The surface this binder covers lies on a PepSY domain-containing protein, where a helix near the start of the chain meets a neighbouring stretch of strand and loop. The binder is a helical minibinder of 64 residues. All structures and binding outcomes here are computed predictions, and none comes from an experiment.

Target sequence: MLFLRQIQAISIVIYEGHTVKITSLHFNNIGRPLTVVNAIDSKGNKNIYFINQIHFFNPHLEYVVNSKDGISSEDAISIVNNNKLCDEIWKIELKHETTENPRKELVYWEILTNKYSSYPMIFIDFYTGKYKVIDKNGKVIKSNM

Starting binder: MKLKEYIKEFKELMMKGADREDAEEVAEELVEDLIEAETEEEFEEAEERFKEKLERLAERVRRR

Backbone model:
């Protein structure tokens, strides 16, 4: 089923995003099923597409950002290392969420530091590079936000 | 666009009981082709290969 999700995401990005090149994609099923697609559109913009796949046969484009507006995964890793936020990175994933009251679109790097517990978790804002470190109870234990 | 039509047909074959391993292999080949394609001609070739594999998959579904 992984590759069917990828085909669906690519089709959406090609037709809705006017894409001329897919450069990478990654499916993340921790929390909400999302496929994150990196692509270049017909105007030469390097975009990141968030494809919602909660309903396997009815995916849709949830959000799009221009990669130049934010930090790369390499930048996020550098922030972790320079600030000594953890000893080891287990997973790094780009995520999008819509908040309520007020409505905001959040785009952030989610970094899991332990393959058994996932905690502490590190969030780094895609646009600002500001971070917070959260323990298993949701308590912020380090932050520059 | 041809690819959207072929993806719809692929989904229908899966609902009709196409073999999962066969379907996964067909899907993987298309993903690899689309990621590596750099020209319109290469995209069209990927679409045609996918169509041909869908036809073989559909024949297997009818024969069961």
């Amino acid at each position: 089923m992984l590759f069917l999700r990828q085909i669906q995401a690519i089709s959406i990005v090609i037709y809705e995003g006017h894409t001329v090149k897919i450069t990478s994609l990654h499916f993340n099923n921790i929390g909400r099923p999302l496929t994150v697609v990196n692509a270049i559109d017909s105007k030469g913009n390097k975009n990141i597409y968030f494809i919602n796949q909660i309903h396997f046969f009815n995916p849709h484009l949830e959000y799009v950002v221009n990669s130049k507006d934010g930090i790369s995964s390499e930048d996020a890793i550098s922030i972790v290392n320079n600030n000594k936020l953890c000893d080891e990175i287990w997973k790094i994933e780009l995520k999008h969420e819509t908040t309520e009251n007020p409505r905001k679109e959040l785009v952030y790097w989610e970094i899991l530091t332990n393959k058994y517990s996932s905690y502490p978790m590190i969030f780094i804002d895609f646009y600002t590079g500001k971070y917070k470190v959260i323990d298993k109870n949701g308590k912020v234990i380090k932050s520059n936000m | 666009m041809k690819l959207k039509e072929y993806i719809k047909e692929f989904k229908e074959l899966m609902m009709k009981g196409a073999d999962r391993e066969d379907a996964e292999e067909v899907a993987e080949e298309l993903v690899e082709d689309l990621i590596e394609a750099e020209t319109e001609e290469e995209f069209e070739e990927a679409e045609e290969r996918f169509k041909e594999k869908l036809e073989r998959l559909a024949e297997r579904v009818r024969r069961r």

Each trial makes one substitution in the running best, which at first is the starting binder.

## Trial 1: M1F

Binder M1 sits in a loop at the tip of the chain. Its contacts are unknown, because the starting binder cannot be placed reliably on the target. Does predicted binding rise after M1F?

Result: No, it stays about flat. The placement remains uncertain with phenylalanine, so there are no contacts to interpret, and methionine stays.

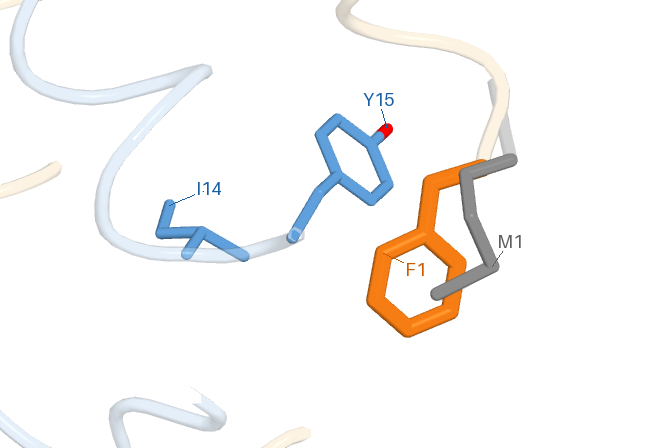
M1F is shown with target I14 and Y15, with the old side chain in gray, the new one in orange and target residues in blue. Each close-up shows one of several predicted models, with close polar atoms joined by dashes; the text counts only contacts that most of the models share.

## Trial 2: L30V

Binder L30 lies in helix 2, also without assignable contacts. What does L30V do to the modelled strength of the complex?

Result: It strengthens the modelled complex greatly and is carried forward. The binder now takes a definite position, with V30 against target I7. The shorter hydrophobic side chain may let the helices fit together more closely.

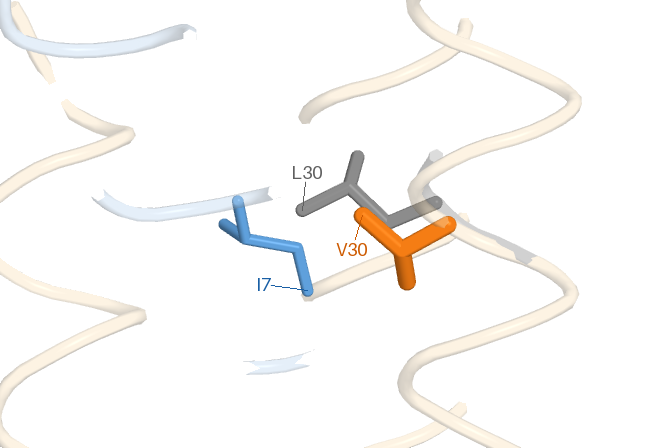
L30V is shown beside target I7.

## Trial 3: E28R

Binder E28, in helix 2, rests against target F3. With E28R, is the binder predicted to become less sticky toward the target?

Result: Yes, it is predicted to be less sticky, and glutamate stays. Arginine still reaches target F3, so the contacts do not explain the loss. Reversing the charge may be unfavorable here.

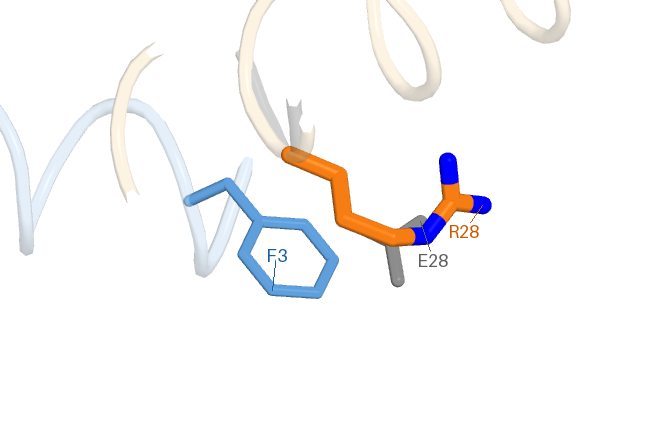
E28R is shown beside target F3.

## Trial 4: M1S

In the running best, binder M1 lies against target Y15 and hydrogen-bonds to it through the backbone. Would the M1S variant be expected to outcompete the running best for the target?

Result: No, the prediction is that it would lose. Serine makes no lasting target contact, probably because it is too small and polar to cover the tyrosine ring as a larger hydrophobic residue can.

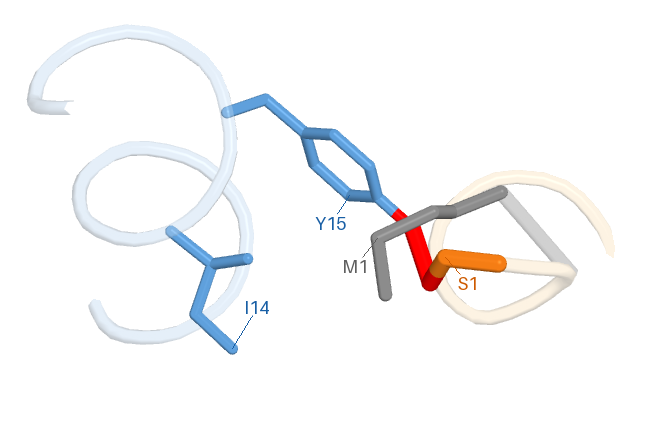
M1S is shown with target I14 and Y15.

## Trial 5: M14G

Binder M14, in helix 1, only grazes target M1 and L4. Is M14G a predicted upgrade over the running best for binding?

Result: No, it is a large predicted downgrade, and the binder loses its defined position. Glycine removes a hydrophobic side chain and tends to loosen helices, which may matter more than the light contacts suggest.

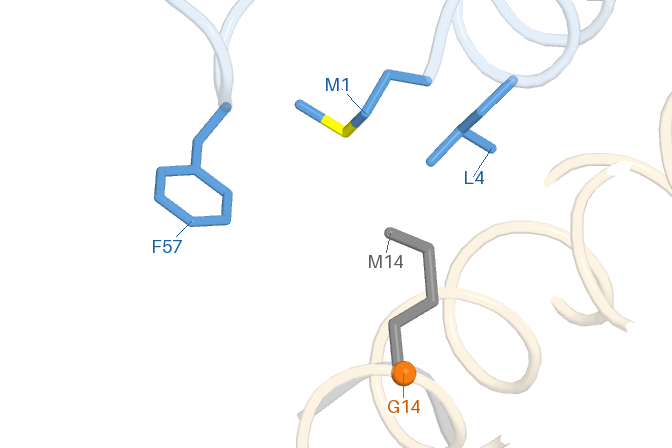
M14G is shown with target M1, L4 and F57.

## Trial 6: E28D

E28D keeps the charge of binder E28 but shortens the side chain that meets target F3. Does computed binding rise?

Result: No, computed binding falls sharply, and the placement becomes unreliable. Aspartate has less reach and suits helices less well. Taken with E28R, this suggests that both the length and the charge of glutamate matter.

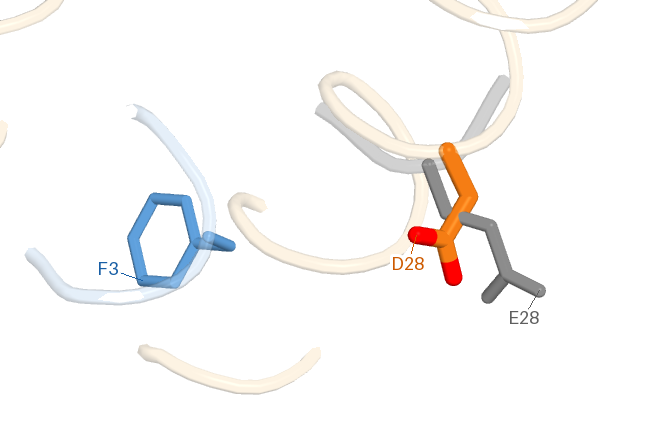
E28D is shown beside target F3.

## Trial 7: F50N

Binder F50, in helix 3, contacts target I7. What does F50N do to the predicted strength of the complex?

Result: It weakens the predicted complex severely, leaving no dependable arrangement of the two chains. A small polar amide is probably a poor replacement for an aromatic ring in hydrophobic surroundings.

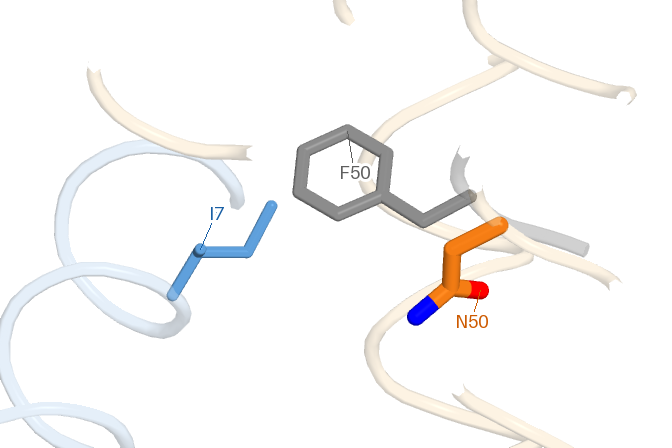
F50N is shown beside target I7.

## Trial 8: A27F

Binder A27, in helix 2, sets its methyl group against target F3. Does A27F make the modelled binder less sticky?

Result: Yes, far less sticky in the model, and it no longer settles clearly on the target. Alanine already spans the gap, so a phenyl ring probably crowds the interface.

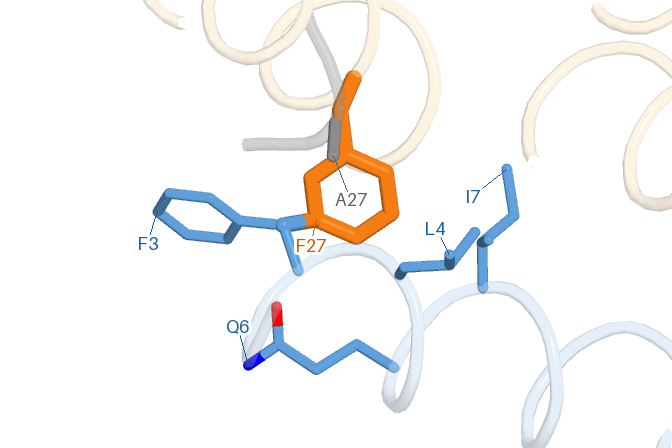
A27F is shown with target F3, L4, Q6 and I7.

## Trial 9: F50L

F50L replaces the binder ring that touches target I7 with a smaller, still hydrophobic side chain. Would this variant be expected to outcompete the running best?

Result: No, it is expected to lose by a wide margin, and its position on the target is uncertain. Since leucine and asparagine both fare badly, the size or flat shape of phenylalanine seems necessary, perhaps to support the binder's own fold as well.

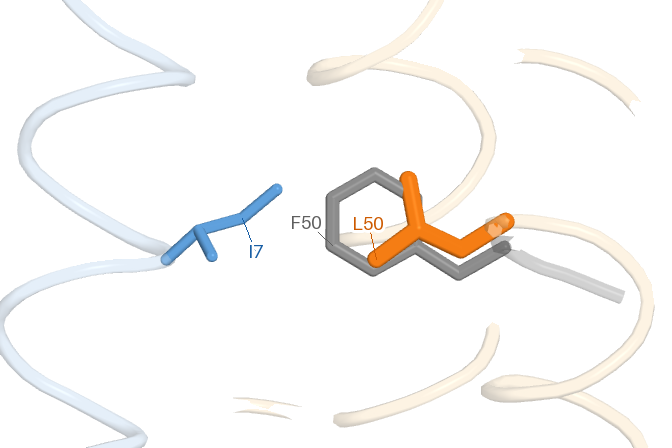
F50L is shown beside target I7.

## Trial 10: I7R

Binder I7, in helix 1, nestles against target I7 and Q8. Is I7R an upgrade for predicted binding?

Result: No, it is a steep predicted downgrade, with no trustworthy placement. A long, charged side chain is likely costly to bury beside the target's isoleucine.

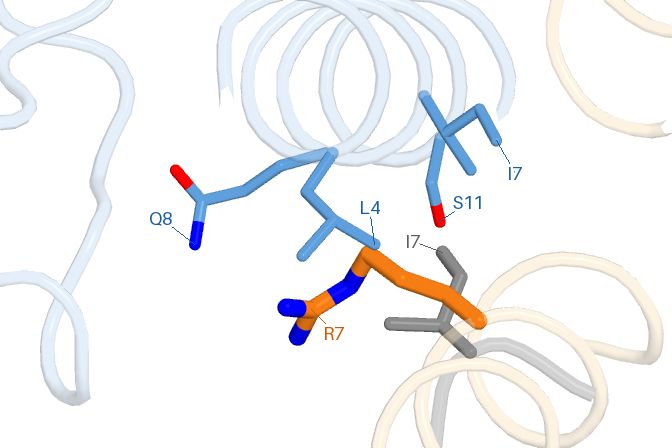
Binder I7R is shown with target L4, I7, Q8 and S11.

## Trial 11: K4P

Binder K4, early in helix 1, brushes target S11 and Y15. Does predicted binding rise after K4P?

Result: Yes, predicted binding rises, and K4P joins L30V in the running best. Proline sits against target Y15, and its ring may suit the aromatic surface better than a flexible lysine does. Although proline disrupts the middle of a helix, it is often tolerated in the first turn.

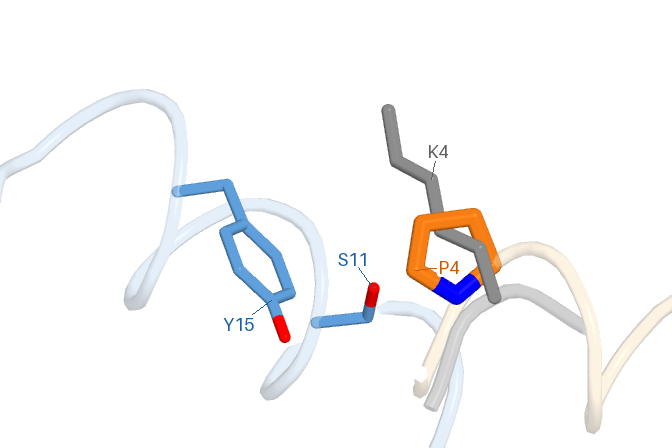
K4P is shown with target S11 and Y15.

## Trial 12: T39G

Binder T39, in the loop between helices 2 and 3, has no consistent contact with the target. What does T39G do to the computed strength of the complex?

Result: It strengthens the computed complex greatly and is carried forward. G39 forms a backbone-to-backbone hydrogen bond with target V20 in the strand, and farther away binder E24 gains contact with target M1. Glycine can adopt backbone angles that are difficult for other residues, which may let the loop meet the strand without strain.

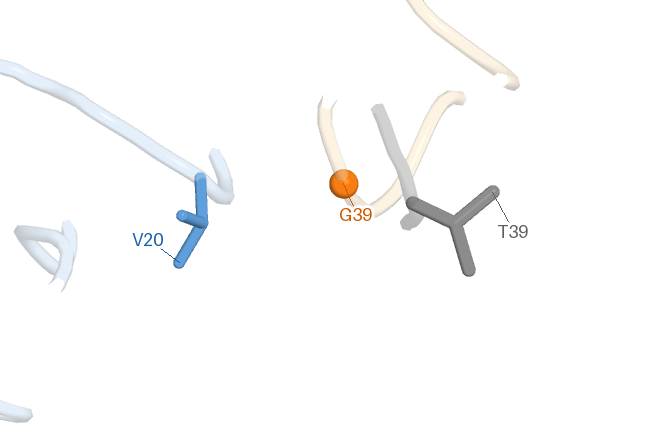
T39G is shown beside target V20.

## Trial 13: F43M

Binder F43, in helix 3, lies against target I14 and V20. With F43M, is the binder expected to become less sticky?

Result: Yes, it is expected to be less sticky, so phenylalanine stays. Methionine keeps those partners and also reaches target T19 and K21. The wider reach does not help, possibly because a rigid ring fills this hydrophobic patch better than a flexible chain.

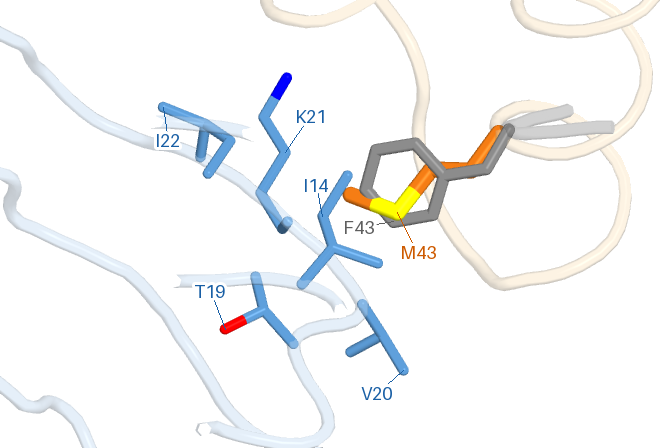
F43M is shown with target I14, T19, V20, K21 and I22.

## Trial 14: G39M

Binder G39 holds the loop to target V20 through its backbone. Would the G39M variant be predicted to outcompete the running best?

Result: No, it is predicted to lose heavily. The hydrogen bond to target V20 survives, so that bond alone cannot explain glycine's advantage. Both threonine and methionine trail glycine, suggesting that a side chain here strains or crowds the loop.

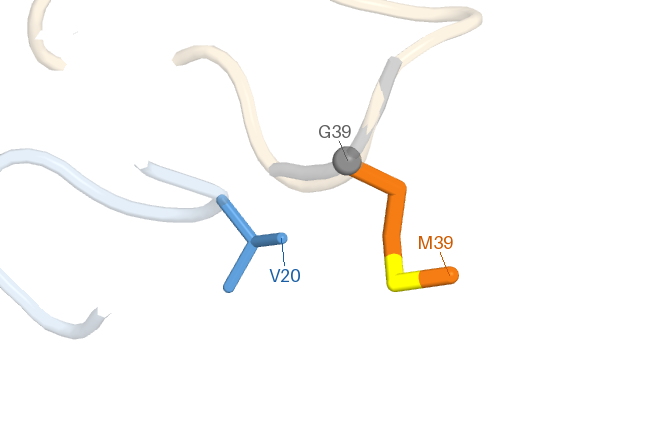
G39M is shown beside target V20.

## Trial 15: I35L

Binder I35, late in helix 2, touches target L25 and makes a backbone hydrogen bond to target K21. Is I35L an upgrade for modelled binding?

Result: No, it is a sideways move in the model, and isoleucine stays. Leucine keeps the hydrogen bond and contacts target I22 in place of L25, apparently an even trade of hydrophobic partners.

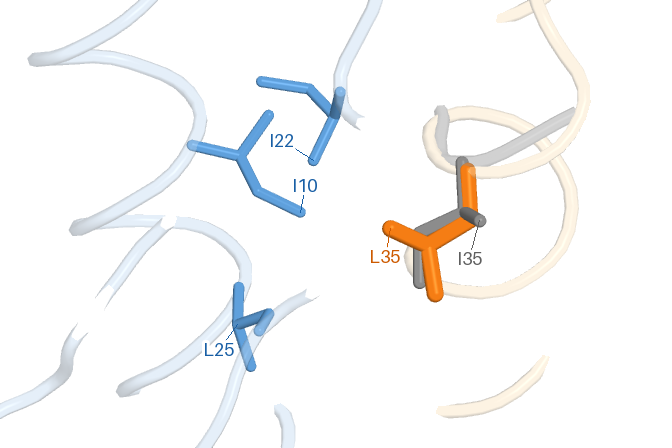
I35L is shown with target I10, I22 and L25.

## Trial 16: E38Y

Binder E38, in the loop after helix 2, lies alongside target K21. Does computed binding rise after E38Y?

Result: No, computed binding falls a long way. Tyrosine touches target I14, T19, V20, K21 and I22 and hydrogen-bonds to T19, including its backbone. Binder E24 also gains contact with target F3 and hydrogen bonds to the backbone of target L2 and F3.

However, binder L34 leaves target I10, and the backbone hydrogen bonds from binder I35 to target K21 and from binder G39 to target V20 disappear. The bulky ring seems to shift the binder away from interactions worth more than those it adds. Losing a negative charge beside the target's lysine may also contribute.

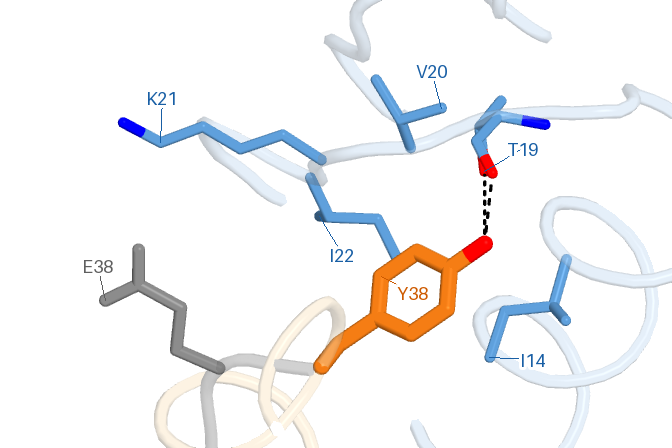
E38Y is shown with target I14, T19, V20, K21 and I22, with the old binder overlaid on the new pose.

## Trial 17: A37L

Binder A37, in the same loop, makes only glancing contact with target V20 and K21. What does A37L do to the predicted strength of the complex?

Result: It weakens the predicted complex greatly. Leucine merely skims target V20, K21 and I22. Binder E36 gains a salt bridge with target K21 and a backbone-to-backbone hydrogen bond with target I22. Binder I35 gains contact with target I22 but loses its backbone hydrogen bond to target K21. The larger side chain may push the loop into a less favorable alignment with the strand.

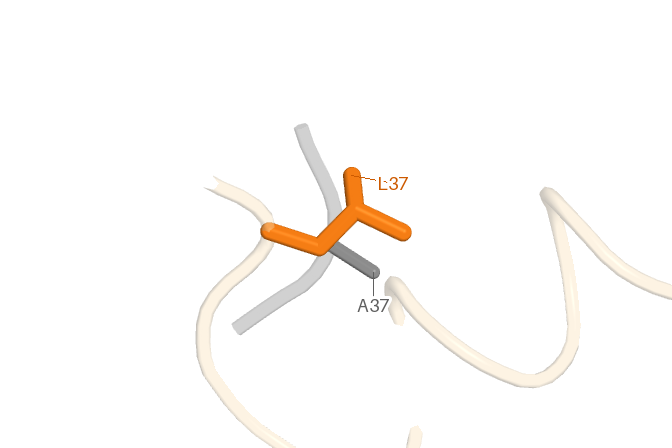
A37L is shown with no target residue near enough to be drawn.

## Trial 18: I7N

I7N puts a polar amide of similar size where binder I7 meets target I7 and Q8. Is the binder predicted to become less sticky?

Result: Yes, it is predicted to be much less sticky. Asparagine has only faint contact with target I7, Q8 and S11. Binder K11 loses its hydrogen bond to target Q8, though binder F10 gains contact with target I7. Together with I7R, this suggests that the position needs a hydrophobic side chain.

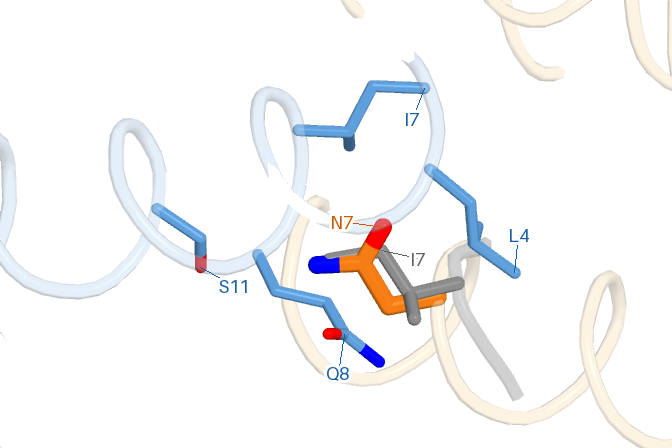
Binder I7N is shown with target L4, I7, Q8 and S11.

## The overall best

The best design carries L30V, K4P and T39G. It is predicted to bind far better than the starting binder, and its interface is modelled with confidence.

Final binder: MKLPEYIKEFKELMMKGADREDAEEVAEEVVEDLIEAEGEEEFEEAEERFKEKLERLAERVRRR

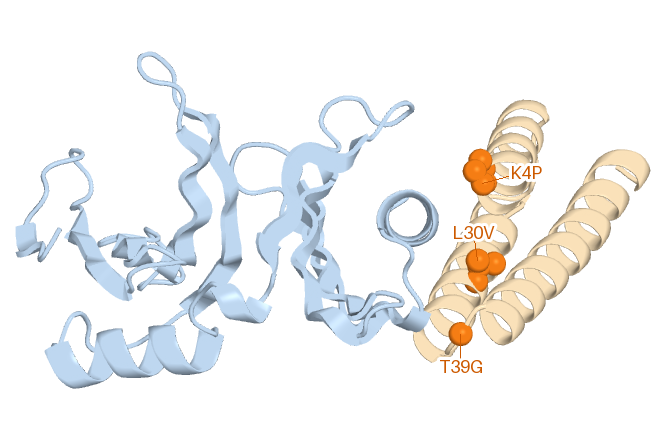
The whole final complex is shown with the target in pale blue, the binder in pale orange and the side chains that differ from the start as orange spheres.

## What does this target want from a binder?

Along the target helix, the predictions favor closely fitted hydrophobic side chains. Binder I7, V30 and V31 gather around target I7, while binder A27, E28 and V31 cover target F3. Binder F10, M14 and L34 meet target L4, M1 and I10 respectively, and binder K11 hydrogen-bonds to target Q8. Among the residues tried, the binder does best with small side chains at 27 and 30 (alanine and valine), isoleucine at 7, methionine at 14 and glutamate at 28. Phenylalanine is favored at 43, against target I14 and V20, and at 50, where its role in the final complex may be mainly structural.

At the target strand, the predictions favor backbone hydrogen bonds from binder I35 to target K21 and from binder G39 to target V20. Glycine is preferred at binder position 39, while 35 accepts either isoleucine or leucine. Near the start of the binder, proline is favored over lysine at 4, and methionine over serine at 1.

The predictions argue against polar or charged residues at binder position 7, glycine at 14, loss of the rings at 43 and 50, and added bulk at 27 or in the loop from 37 to 39. Extra contacts are no guarantee of better predicted binding, especially when they come at the cost of the existing backbone bonds to the strand.